# A minibinder against a DinB-like domain-containing protein

The target was a DinB-like domain-containing protein from Oscillospiraceae.

Target sequence: MNKIAIELGKIIEIYKNDFSGLDEQITSLRISQDKWTLKEIVGHLIDSASNNHQRFIRFQLSEVLEFPDYKNSEWLRVQKHQNMKFSELLLLFYYYNKLIINILLNLDEKCLENRWNINWDEDSQYITFESLLNHYVNHMKSHLTHFRERLSELEYLHVDT

Starting binder: SEKQEKKAKAATEKHGKIMKNAGEVLAEKLKELKEKGASDEAFAKVISQFAPIFARILAEFLAALEDILEDENFDPGAGDGANPHV

Predicted starting complex, target first:
Amino acid sequence: MNKIAIELGKIIEIYKNDFSGLDEQITSLRISQDKWTLKEIVGHLIDSASNNHQRFIRFQLSEVLEFPDYKNSEWLRVQKHQNMKFSELLLLFYYYNKLIINILLNLDEKCLENRWNINWDEDSQYITFESLLNHYVNHMKSHLTHFRERLSELEYLHVDT
Amino acid sequence: SEKQEKKAKAATEKHGKIMKNAGEVLAEKLKELKEKGASDEAFAKVISQFAPIFARILAEFLAALEDILEDENFDPGAGDGANPHV
């Protein structure tokens, strides 16, 4: 479990160190109606932290997790992260995950086999706590790539002539 | 693995599209400068701004490919609405 917590710690440091200096204006820009802004990518990561924080606690309180799934697009629509400063979103994301890292460092490893009965993918009718933890970290790492790609797109679209 | 190969192919197609779109935007901006009768210095400035952007896009692709090949659970396809549940 320490390996996952260390990896999560490294990823959130990358987000904070690499993106704290971004101009607030670029973080609000939208390429197209169907694409997330930089604020919305981080906002989604906050919503993921909020949902998974509760899952990680509840996985340790029962052998079978009873907890709703969520839809990220609905949460973005209701949360309206665009109305917040990017600096605030980034710090909230960072410190929410510091809280999650503390949970990971102190979890009861007997709980790692506890199950959430959910159609996770075509081949899985449940997911374990351990598997969800690995997916949480991989999801955040994948969104780092997503964020960097969006930033590059915003940069080339806004080159002054 | 077969899953890793499928993910690598998808990542290649995604990054190819991003690179193509960047090239099309560059071409459009150079056309605008030509229609305005811009100086050689203005052309050079626009090109010099795109060069590091292309380099970063390539670097991001290569990093994503490395992550796919080293971790079968990594999914580089996370984007707008990707990875439901998490």

All structures and binding changes described here were computed, not measured in the lab.

## The binder's two helices and its tail

The first mutant combined H15W in the binder's first helix with F74Y and G77D in its C-terminal loop, or tail. His15 had no steady contact with the target, Phe74 lay against the target's Lys141 and Ser142, and Gly77 only grazed Ser142. The predicted association was on par with that of the starting design, which stayed as the reference, the best design so far.

Trp15 reached the target's Thr145 and Glu149, but Tyr74 kept only Lys141, and Asp77 still just grazed Ser142. Small gains and losses may have cancelled.

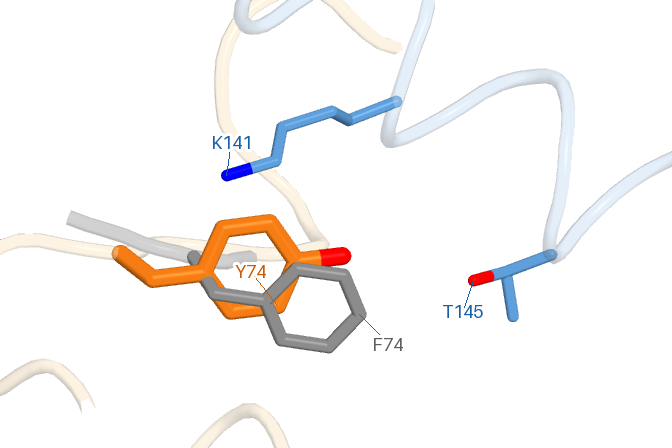
F74Y near the target's Lys141 and Thr145, with the old binder laid onto the new pose; the old side chain is gray, the new one orange and the target's residues blue. Here and below, any dashes link polar atoms that lie close in one sampled model; the description keeps to bonds found in a majority of the models.

Next came Q49I and I53M in the second helix, with D80N in the tail. Gln49 had rested on the target's Val159, and Ile53 on its Glu155 and Tyr156. Asp80 had packed against the target's Lys35 and Trp36, hydrogen-bonded to the Trp36 backbone and His146, and formed a salt bridge with Arg150. Against the reference, predicted binding was far weaker.

The mutant could not be placed reliably on the target. Removing a charge so well surrounded by partners was a plausible cause, but either helix edit could also have been responsible.

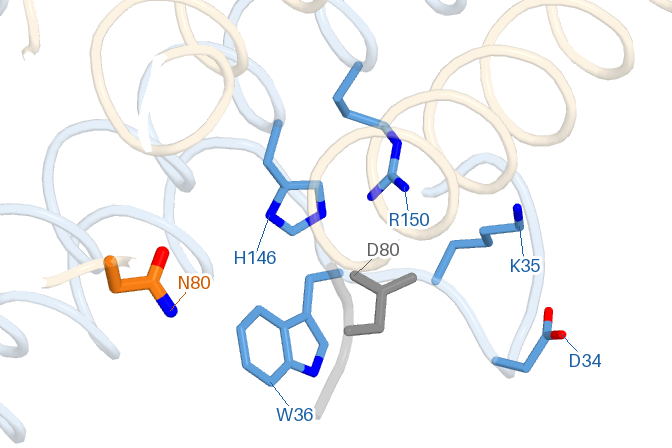
D80N among the target's Asp34, Lys35, Trp36, His146 and Arg150, with the mutant laid onto the earlier design's pose.

R56L changed a second-helix arginine that formed a salt bridge with the target's Glu155. The model indicated that this greatly weakened the interface.

No trustworthy pose emerged. Leucine offers a carboxylate neither charge nor a hydrogen bond, so a purely hydrophobic side chain may have been a poor neighbor for Glu155.

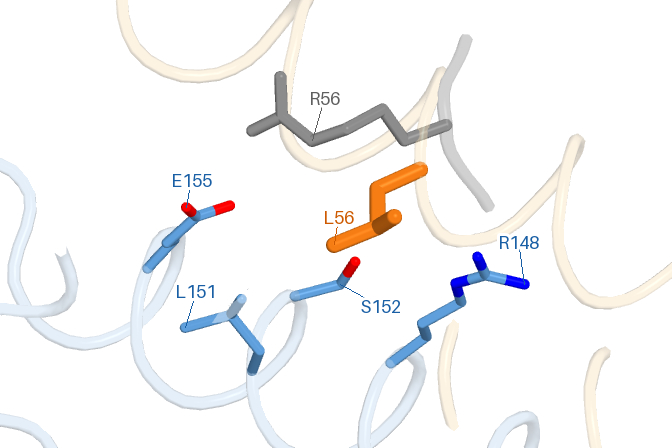
R56L near the target's Arg148, Leu151, Ser152 and Glu155, with the mutant laid onto the earlier design's pose.

Another mutant paired I57G in the second helix with G79W and N83V in the tail. Ile57 had packed against the target's Ser152 and Tyr156, Gly79 had brushed its Trp36, His143 and His146, and Asn83 had leaned on its His139. Following these edits, the target was expected to be bound far worse than by the reference.

The binding mode was again uncertain. Glycine removes packing and tends to destabilize a helix, tryptophan might have crowded the tail, and valine gives up a polar group. Their effects could not be separated.

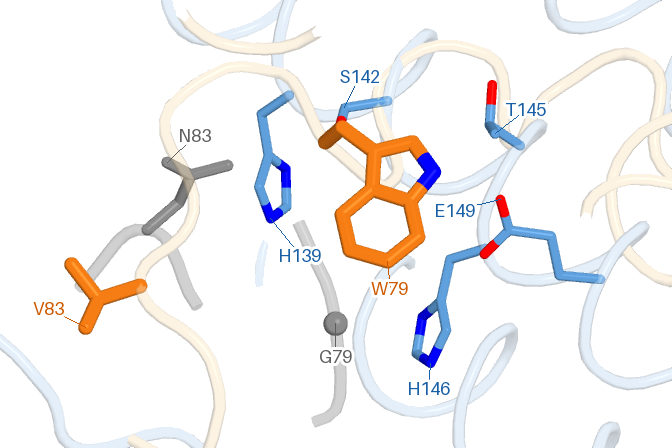
G79W and N83V near the target's His139, Ser142, Thr145, His146 and Glu149, with the mutant laid onto the earlier design's pose.

I53V shortened the second-helix side chain that sat on the target's Glu155 and Tyr156. Predicted affinity fell far below that of the reference.

Losing a single methylene group left the binder without a convincing pose. This suggested a need for a close hydrophobic fit, and meant that I53M could not be assumed harmless in the earlier combination.

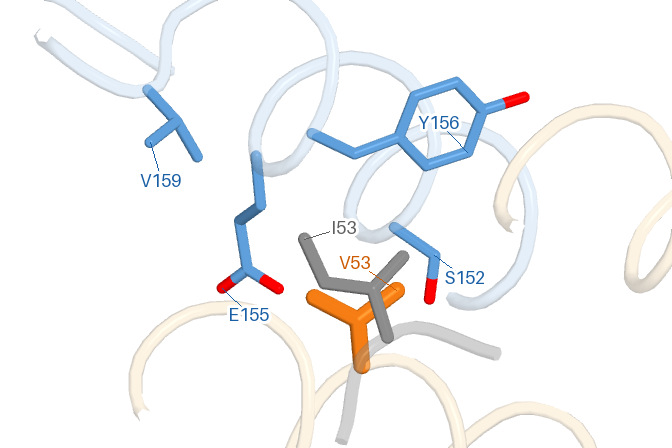
I53V beside the target's Ser152, Glu155, Tyr156 and Val159.

H15W and F74Y then returned, this time with D67W in the second helix. His15 had lacked a steady partner, Phe74 had touched the target's Lys141 and Ser142, and Asp67 had packed against Lys141 and formed a salt bridge with it. By the model's reckoning, this mutant was a far stronger binder, and it became the reference with all three edits carried forward.

Trp67 lay against Lys141 without the salt bridge, while Tyr74 spread across the target's Asn138, Lys141 and Ser142. Trp15 made no steady contact. The binder's Pro76 gained a backbone hydrogen bond to Ser142, though its Asn83 left the target's His139. Aromatic rings can pack well along a lysine, which might have helped. The contrast with the first mutant pointed toward D67W, but that mutant had also carried G77D, so the comparison was not clean.

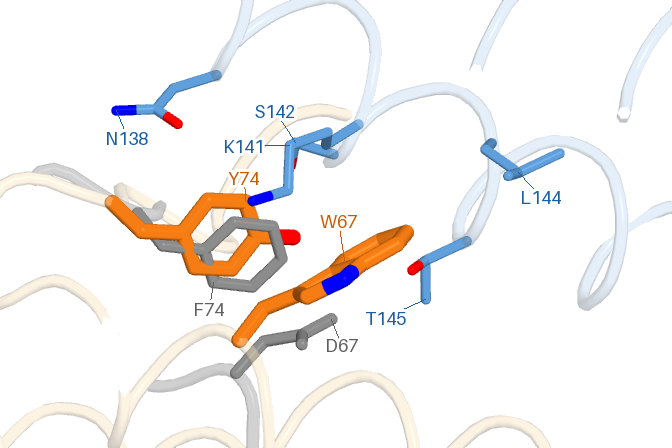
F74Y and D67W beside the target's Asn138, Lys141, Ser142, Leu144 and Thr145.

## Along the tail to its tip

H85W enlarged the binder's penultimate residue. His85 had packed against the target's Asp69, Ile118 and Trp120 and hydrogen-bonded to Asp69, to the backbones of Asn119 and Trp120 and, through its own backbone, to Arg55. The modelled association was on par with the reference, and the edit was not kept.

Trp85 made a backbone hydrogen bond to Asp69 and settled against different target residues: Trp116, Ile127, Leu132 and His135. The hydrophobic packing may have compensated for the lost polar contacts.

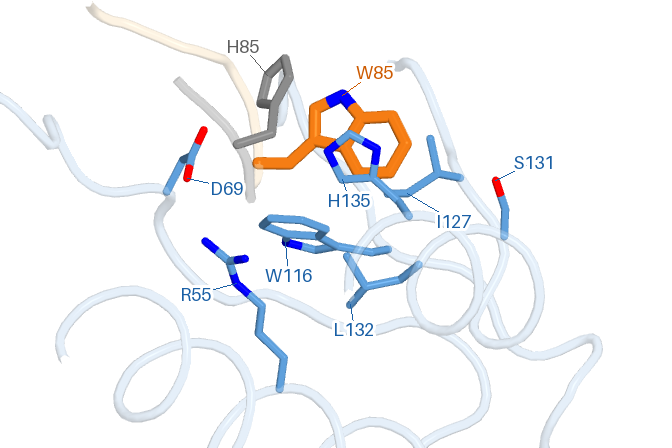
H85W among the target's Arg55, Asp69, Trp116, Ile127, Ser131, Leu132 and His135.

D71A, D75Y and G77R altered the beginning of the tail. Asp71 had only skimmed the target's Asn138, while Asp75 and Gly77 both hydrogen-bonded through their backbones to its Ser142. Compared with the reference, the prediction was for much weaker binding.

Ala71 had no steady partner, Tyr75 covered the target's His135, Asn138, His139 and Ser142, and Arg77 formed a salt bridge with its Glu149. However, the backbone bonds from positions 75 and 77 disappeared, and the binder's Tyr74 lost its packing on Asn138 and Ser142. Together the edits probably disturbed a loop shape that mattered more than the new contacts.

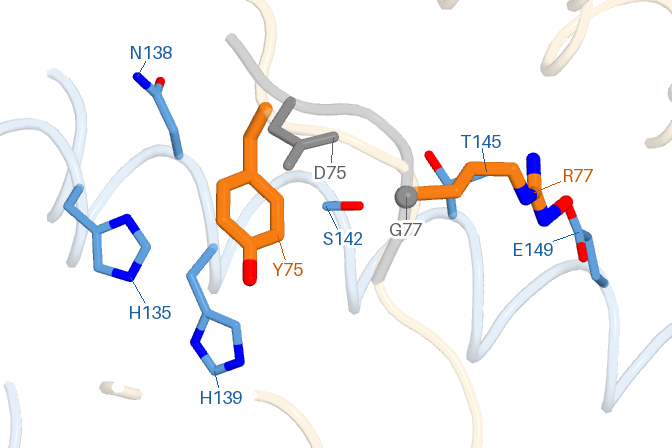
D75Y and G77R near the target's His135, Asn138, His139, Ser142, Thr145 and Glu149.

E60P, back in the second helix, replaced a glutamate that rested against the target's Arg148. In the model this left the interface about as strong, and the reference stood.

Pro60 also touched Arg148. Proline usually strains a helix, and the contacts did not explain its tolerance here, but the glutamate's charge appeared dispensable.

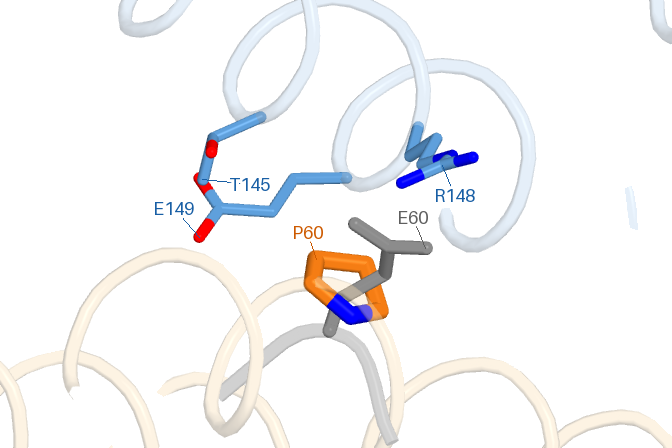
E60P beside the target's Thr145, Arg148 and Glu149.

V86I lengthened the binder's last residue. Val86 had nestled among the target's Trp120, His135, Tyr136 and His139, with backbone hydrogen bonds to its Ser48 and Tyr70. After this edit, the target was predicted to be bound about as well as by the reference, so valine stayed.

Ile86 kept the same packing and the Tyr70 bond but lost the bond to Ser48. The pocket seemed to accept the extra carbon without rewarding it.

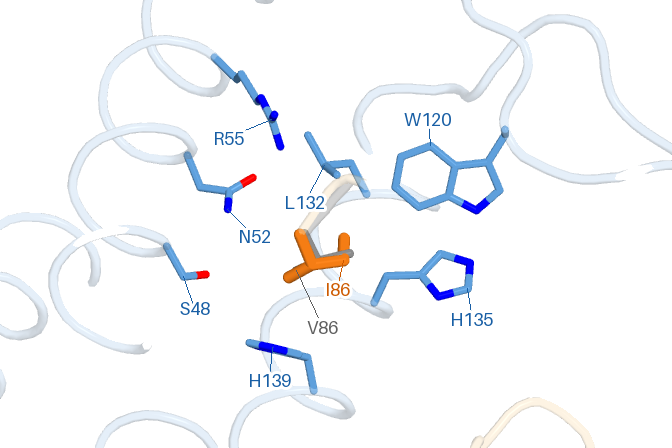
V86I among the target's Ser48, Asn52, Arg55, Trp120, Leu132, His135 and His139.

## The helices facing the target's C-terminal region

W67D restored the original aspartate in place of the tryptophan lying against the target's Lys141. Computed affinity decreased relative to the reference, and Trp67 was retained.

Asp67 packed on Lys141 and recovered its salt bridge, yet this did not make up for the lost ring. This reversal isolated Trp67 as a contributor to the earlier gain. A surface salt bridge competes with water, so covering the lysine's hydrocarbon stretch with an indole was probably worth more.

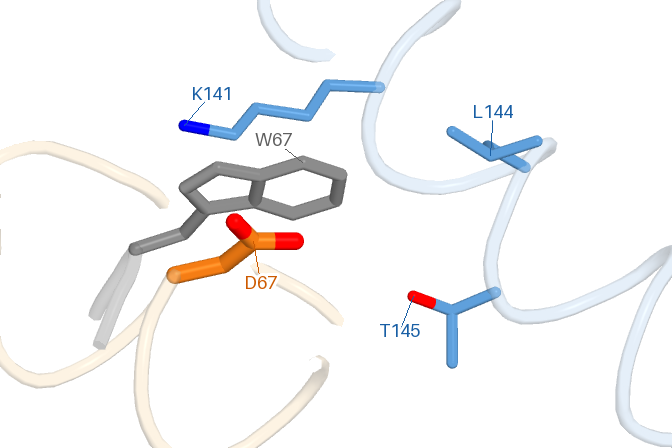
W67D beside the target's Lys141, Leu144 and Thr145.

E60Y revisited the binder glutamate that lay against the target's Arg148. As the model judged it, this mutant was a far stronger binder, and it became the new reference.

Tyr60 packed on the same arginine. The binder's Trp15 now engaged the target's Thr145 and Arg148, and its Asn21 reached Tyr156, while its Glu32 and Leu33 let go of Thr161. Since proline had brought no gain, removing the acid was unlikely to be the explanation. More likely, the ring gave the arginine a broad, flat surface and helped seat Trp15 nearby.

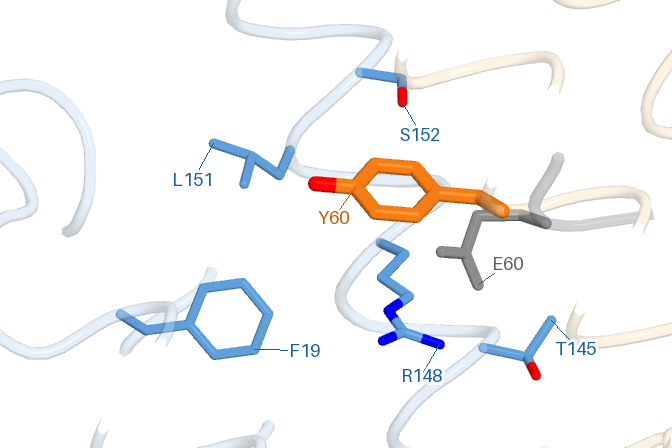
E60Y near the target's Phe19, Thr145, Arg148, Leu151 and Ser152.

K29Y, Q49V and D71H changed the first helix, second helix and tail, respectively. Lys29 had packed against the target's Val159 and Thr161 and hydrogen-bonded to the Val159 backbone. Gln49 had touched Val159 and bonded to the backbone of the target's Asp160, while Asp71 had grazed its Asn138. The predicted association was strongly disfavored relative to the reference.

Tyr29 kept only the packing on Val159, Val49 scarcely reached that residue, and His71 found a hydrogen bond to the target's Lys141. The binder's Phe50 also lost contact with the target's Tyr156. Long polar side chains may have been needed to hold the target's exposed terminal backbone, although no single edit could be blamed.

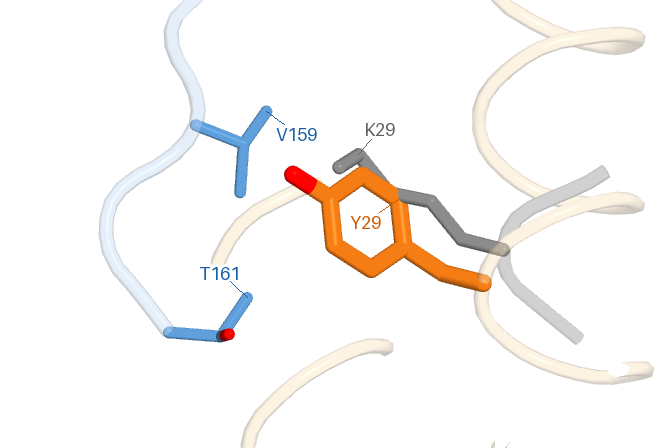
K29Y beside the target's Val159 and Thr161.

## The tail's tip and the second helix

H85F replaced the binder histidine that packed on the target's Asp69, Ile118 and Trp120 and hydrogen-bonded with Arg55, Asp69, Asn119 and Trp120. Set against the reference, predicted binding was equivalent, and histidine stayed.

Phe85 packed against the target's Trp116, Ile118, Trp120 and Ile127, with backbone bonds to Asp69 and His135. The binder's Val86 shifted from Trp120 and His135 toward the target's His44, Tyr70 and Asn72. As with tryptophan, the tip seemed to find another arrangement of similar worth.

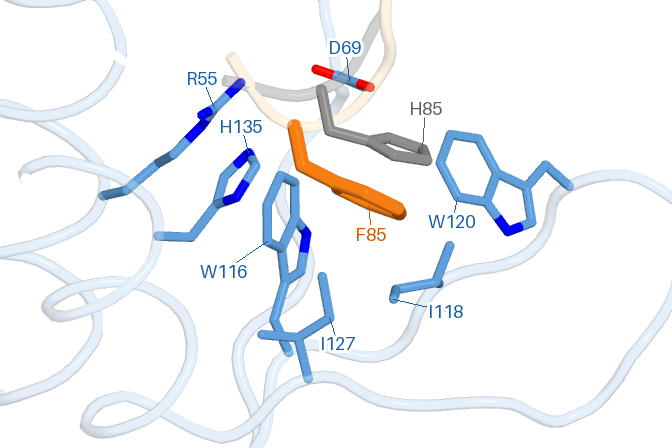
H85F among the target's Arg55, Asp69, Trp116, Ile118, Trp120, Ile127 and His135.

R56H replaced the binder arginine paired with the target's Glu155. The model left the strength of the interface essentially intact, and the edit was not adopted.

His56 made only slight contact with Glu155, so the salt bridge was not essential in this background. Histidine's polarity might explain why it fared better than leucine. However, leucine had been tried before the aromatic edits, which may have made the interface more forgiving.

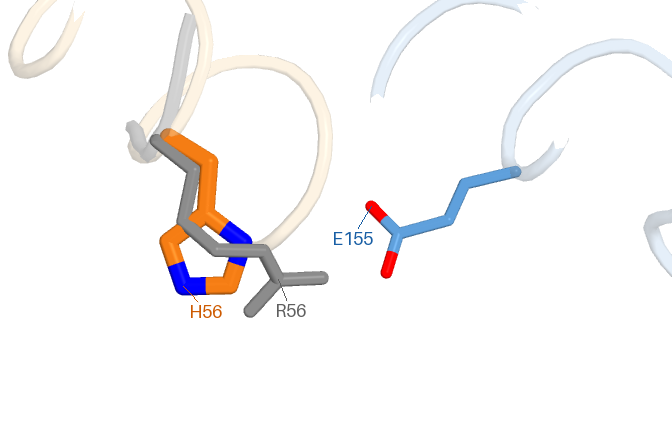
R56H beside the target's Glu155.

## What the target wants from a binder

The best design overall carried H15W, E60Y, D67W and F74Y. It was predicted to bind far better than the starting design, with a confidently modelled interface.

Final binder: SEKQEKKAKAATEKWGKIMKNAGEVLAEKLKELKEKGASDEAFAKVISQFAPIFARILAYFLAALEWILEDENYDPGAGDGANPHV

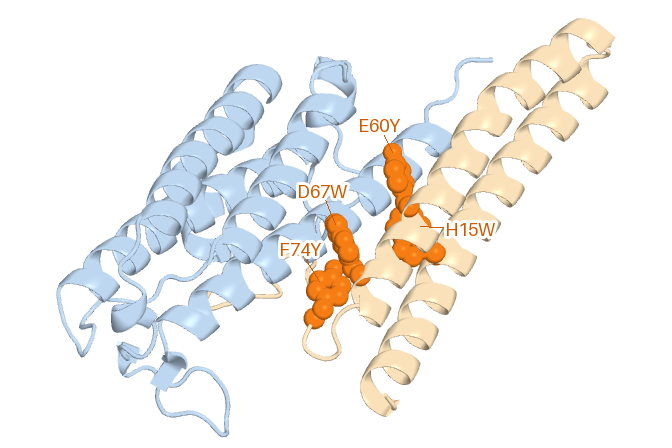
The whole final complex, with the target pale blue, the binder pale orange and the side chains that differ from the start shown as orange spheres.

The predictions favored aromatic rings against the long basic side chains on the target's C-terminal helix: binder Tyr60 on Arg148, and binder Trp67 on Lys141 and Leu144. Both did better than the acids they replaced. The binder's Trp15 and Tyr74 extended this surface, but neither was tested alone.

Around the target's Tyr156, they favored keeping the binder's hydrophobic patch, above all Ile53, where even valine was costly. Binder position 56 appeared to suit a polar residue, arginine or histidine, over leucine. At the tail's tip, position 85 accepted histidine, tryptophan or phenylalanine, and position 86 valine or isoleucine.

On evidence from combined edits only, the predictions also favored keeping the binder's Ile57, its Asp80 against the target's His146 and Arg150, and its Lys29 and Gln49 against the target's terminal backbone. They argued against bulky replacements at binder positions 75, 77 and 79, where the tail ran close to the target's Ser142 and His143, even when those replacements offered new contacts.